Researcher: The binder covers a mostly helical, partly basic surface on a double-stranded DNA-binding domain containing protein from Trichomonas vaginalis, along with some of its acidic tail.

The target sequence, possibly just one domain, is: MNSQQQQQKAQEEKAKQMEEQRKAMLDKILSTEAKERLGRISLVKPEKSRLVEDLCLQMAQQNNLGAQISDAQLMEILNKVSASEQTHEVKIKHHGKADEAWDDDDEGW

The starting 79-residue minibinder is: SALMNFIKYLYLEAKYTGRLTPELDRALRALRRAARRAGGDASDPEVKRLVARAVRLMRRNLPGLPLLEEAIEAFYAAQ

Modeller: Every structure and outcome here is computed, and nothing is measured. The binder's first helix lies against target R37, R40, L43 and V44, and its fourth meets I41, V44 and K48. The first and second helices also contact W109 in the target's tail.

Researcher: What does Y to A at position 16 do? This first-helix tyrosine rests against target E36 and R40.

Modeller: The design is predicted to bind better and becomes the incumbent, the basis for further replacements. Alanine only grazes R40, so the ring may have cost more to accommodate than its contacts returned.

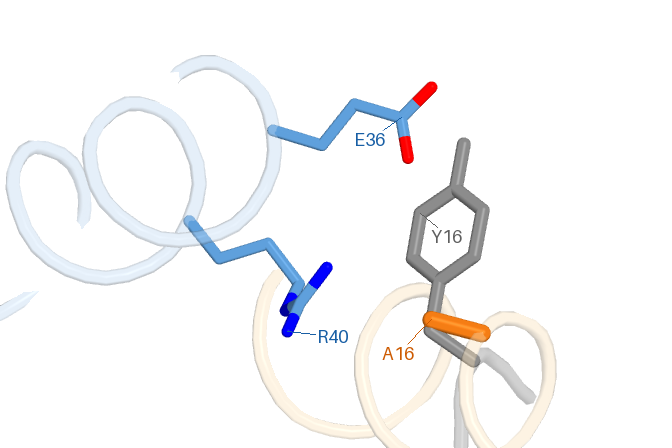
Y to A at position 16 beside target E36 and R40, with the old side chain gray, the new one orange and target residues blue. Dashes in these pictures mark polar contacts in a single prediction; the text counts only contacts that most of the models share.

Researcher: And A to K at position 16, in place of that light touch on R40?

Modeller: It is predicted to bind far worse, with no reliable pose. A long, positive side chain probably sits poorly near the target's arginines.

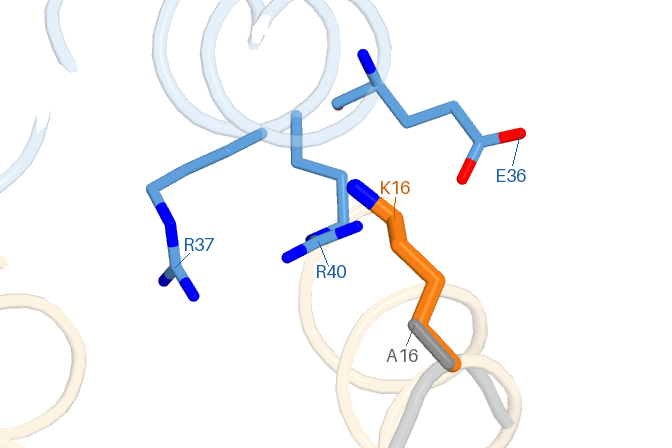
A to K at position 16, laid onto the earlier pose, with target E36, R37 and R40.

Researcher: Binder E13, also in the first helix, lies against target R40 and forms a salt bridge with it. How about E to D at position 13?

Modeller: That design is predicted to bind much worse, and its placement is uncertain. Aspartate keeps the charge but is a carbon shorter, so reach may matter.

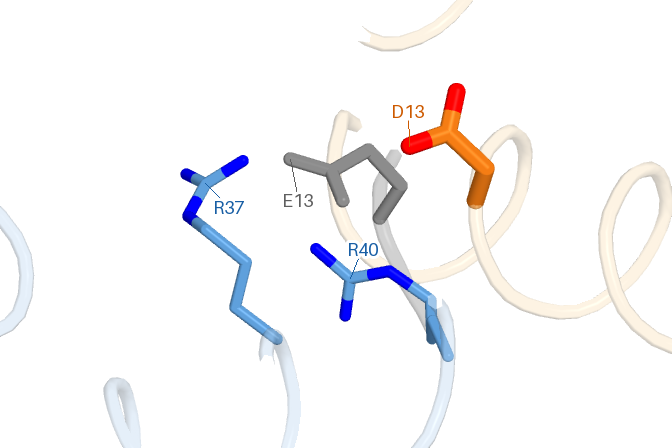
E to D at position 13, with target R37 and R40.

Researcher: In the fourth helix, A74 brushes target V44 and K45. What about A to V at position 74?

Modeller: It is predicted to bind about as well, so alanine stays. Valine just skims V44. The pose shifts, with binder L67 gaining contact with V44 and binder E70 losing a hydrogen bond to target S82, changes that may cancel.

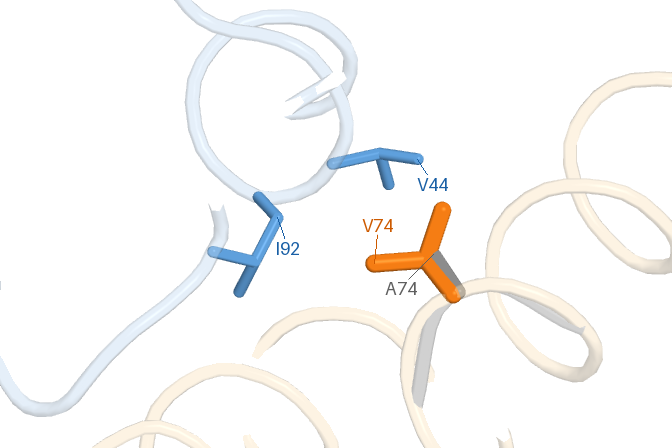
A to V at position 74, with the old binder laid onto the new pose, near target V44 and I92.

Researcher: Suppose the glutamate paired with target R40 changes from E to N at position 13?

Modeller: The design is predicted to bind far worse and has no dependable pose. Asparagine is shorter and neutral, so it cannot supply the salt bridge.

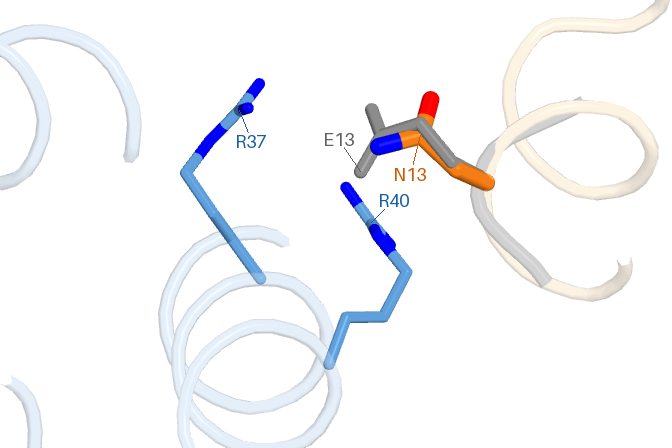
E to N at position 13, laid onto the earlier pose, with target R37 and R40.

Researcher: And E to R at position 13, replacing the same partner of R40?

Modeller: This too is predicted to bind far worse, without a trustworthy placement. Arginine has length but would face positive charges. Together, these replacements suggest the site needs both glutamate's charge and its reach.

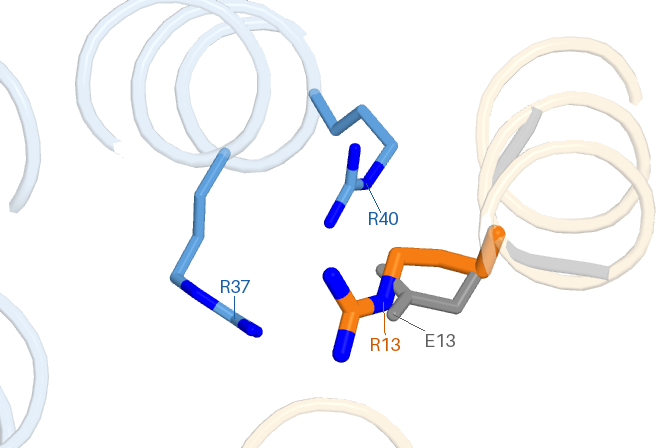
E to R at position 13, laid onto the earlier pose, with target R37 and R40.

Researcher: Binder A71, in the fourth helix, sits against target V44. What comes of A to L at position 71?

Modeller: With leucine, the design is predicted to bind much worse, and no convincing pose emerges. Where a methyl group already meets the target, there may be no room for more.

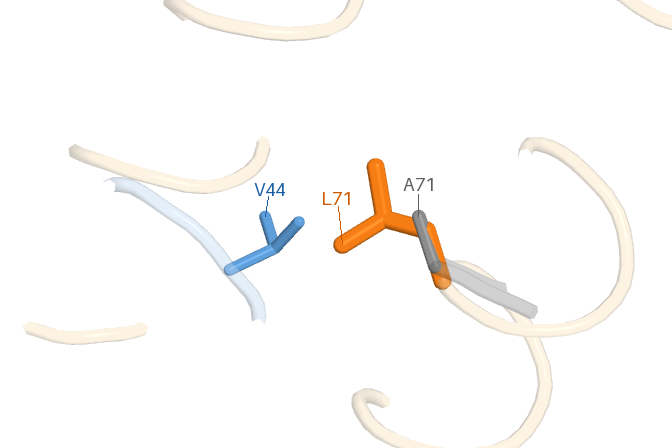
A to L at position 71, laid onto the earlier pose, with target V44.

Researcher: Y9, in the binder's first helix, contacts target R40, L43 and V44. How does Y to H at position 9 fare?

Modeller: It is predicted to bind far worse, and its position on the target is unresolved. The smaller, more polar ring probably covers this hydrophobic patch less well.

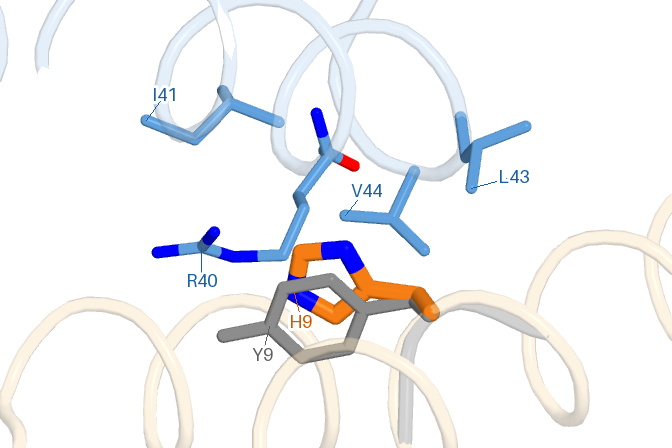
Y to H at position 9, laid onto the earlier pose, with target R40, I41, L43 and V44.

Researcher: At the binder's tip, S1 makes marginal contact with target D99. What about S to Y at position 1?

Modeller: That is predicted to bind far worse. Tyrosine finds no lasting partner, while binder R32 gains a salt bridge to target D106. These contacts do not explain the loss.

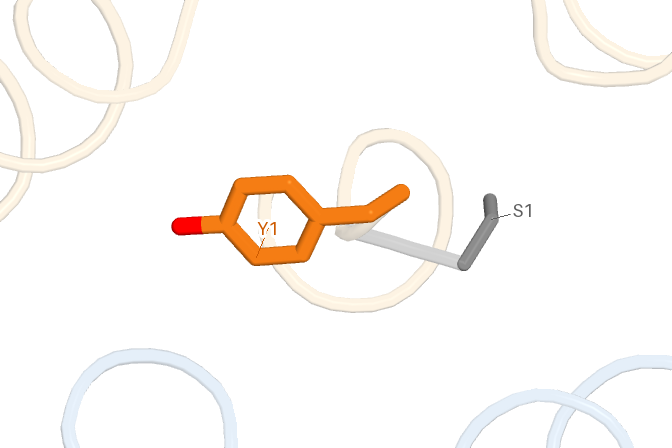
S to Y at position 1, with the old binder laid onto the new pose and no target residue close enough to draw.

Researcher: In the incumbent, first-helix I7 leans on target W102. What happens with I to L at position 7?

Modeller: The design is predicted to bind about the same, so isoleucine remains. Leucine also meets W102, suggesting that either hydrophobic shape serves.

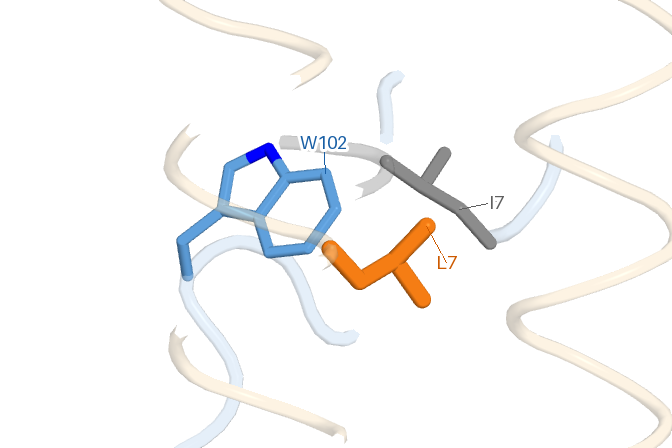
I to L at position 7, with target W102.

Researcher: Binder D25, in the second helix, has no consistent contact with the target. And D to H at position 25?

Modeller: This design is predicted to bind better and takes over as the incumbent. Histidine hydrogen-bonds to the backbone of target G108. Removing a negative charge near the acidic tail may also help.

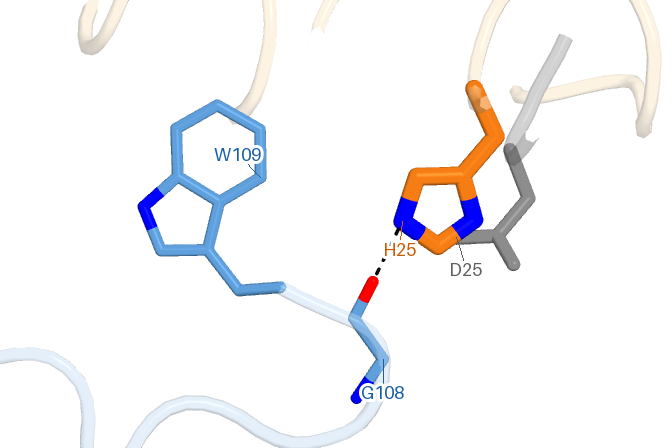
D to H at position 25, with target G108 and W109.

Researcher: Back at the alanine that grazes target R40, what does A to E at position 16 give?

Modeller: It is predicted to bind much worse. Glutamate forms a salt bridge with R40, and binder R29 gains a hydrogen bond to the backbone of target W109. But the glutamate also presses against target E36, where repulsion may outweigh those gains.

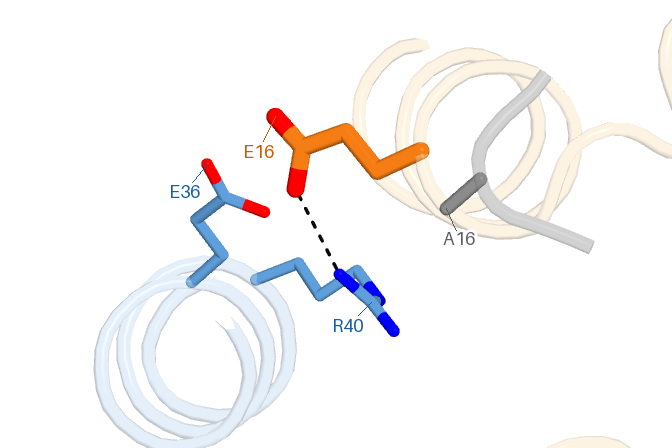
A to E at position 16, with target E36 and R40.

Researcher: First-helix L12 lies along target R40. How about L to D at position 12?

Modeller: The design is predicted to bind worse. Aspartate still touches R40 but forms no salt bridge. Binder E70 gains one with target K45, while binder R32 loses a hydrogen bond to the W109 backbone. Leucine probably suits the nonpolar stem of R40 better.

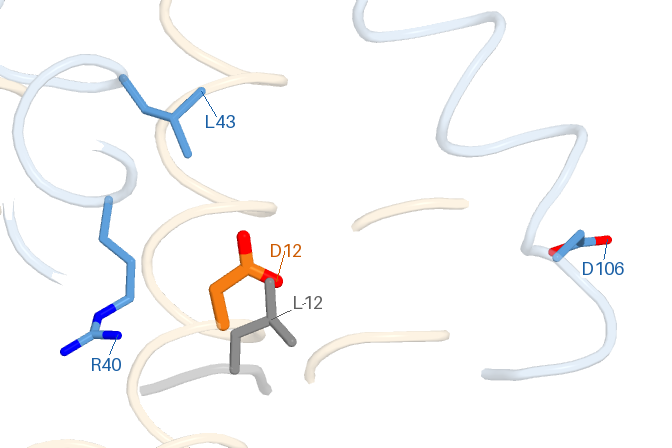
L to D at position 12, with target R40, L43 and D106.

Researcher: Fourth-helix L67 nestles against target I41, M75 and L78. What about L to D at position 67?

Modeller: It is predicted to bind better, making it the new incumbent. Aspartate keeps contact with I41 and forms a salt bridge with target R37, which apparently outweighs losing M75 and L78.

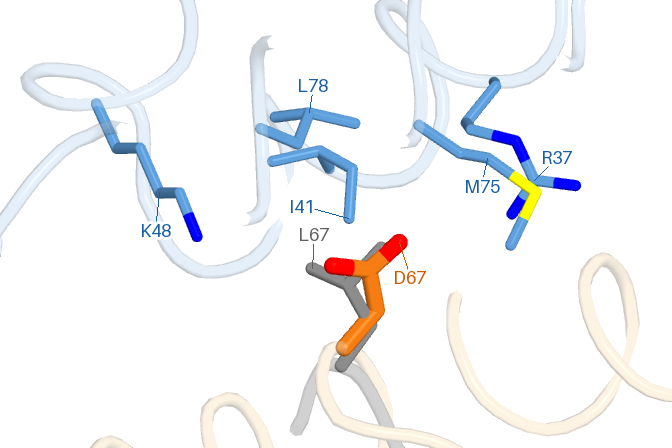
L to D at position 67, with target R37, I41, K48, M75 and L78.

Researcher: And A to V at position 16, where alanine still only skims target R40?

Modeller: With valine, it is predicted to bind far worse, despite fuller contact with R40. Its branching near the backbone may crowd the site or destabilize the helix.

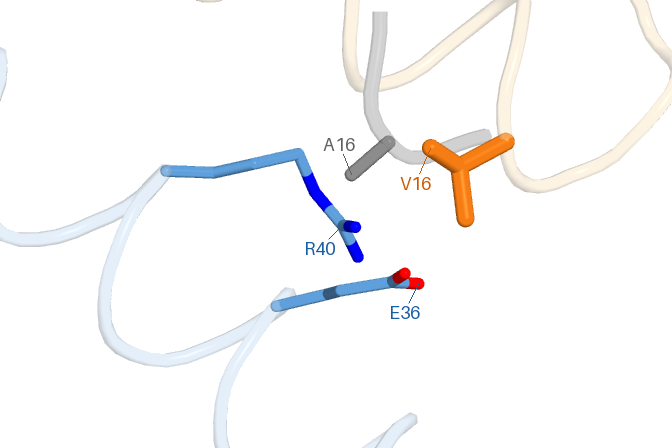
A to V at position 16, with target E36 and R40.

Researcher: What about A to S at position 16, starting from the same faint contact with R40?

Modeller: That design is predicted to bind worse, although serine hydrogen-bonds to R40. Every alternative tried makes alanine look well suited here, perhaps because it is small, uncharged and favors helices. Size alone cannot explain this, since the starting design accommodated tyrosine.

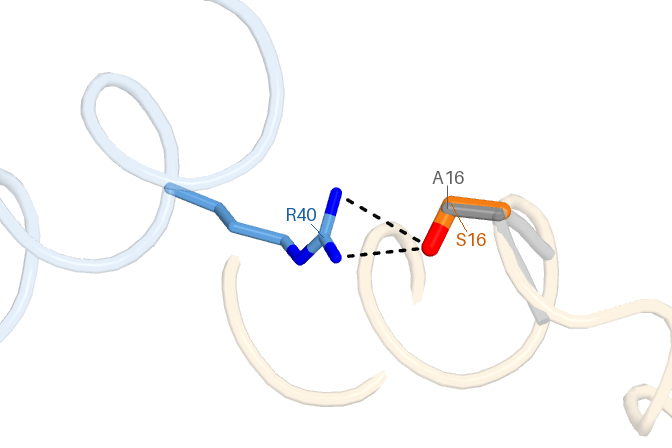
A to S at position 16, with the old binder laid onto the new pose, near target R40.

Researcher: Which design is best overall?

Modeller: The one carrying Y to A at position 16, D to H at position 25 and L to D at position 67. It is predicted to bind far better than the start, with a confidently modelled interface. That model includes a salt bridge from binder K15 to target D104, but no longer shows a steady contact for H25.

Its sequence is: SALMNFIKYLYLEAKATGRLTPELHRALRALRRAARRAGGDASDPEVKRLVARAVRLMRRNLPGLPDLEEAIEAFYAAQ

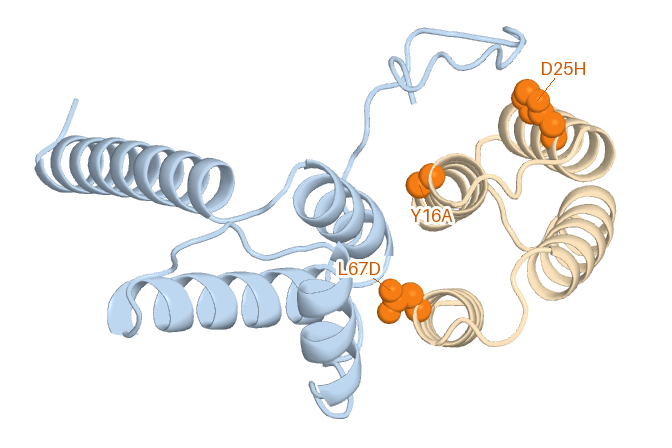
The final complex, with the target pale blue, the binder pale orange and side chains that differ from the start as orange spheres.

Researcher: So what does this target want from a binder?

Modeller: The predictions favor well-placed acids facing its basic residues: binder E13 reaching R37 and R40, D67 beside R37, and E70 opposite K48. Around target R40 and V44, they favor a large aromatic at binder position 9, a hydrophobic side chain at 12 and a small one at 71. Binder I7, K8, Y11 and R32 hold the tail's W109, and histidine is preferred to aspartate at 25.

They favor alanine at 16, even over residues that add contacts. They argue against shortening, neutralizing or reversing the charge of E13, and against leucine at 71, aspartate at 12 or tyrosine at 1.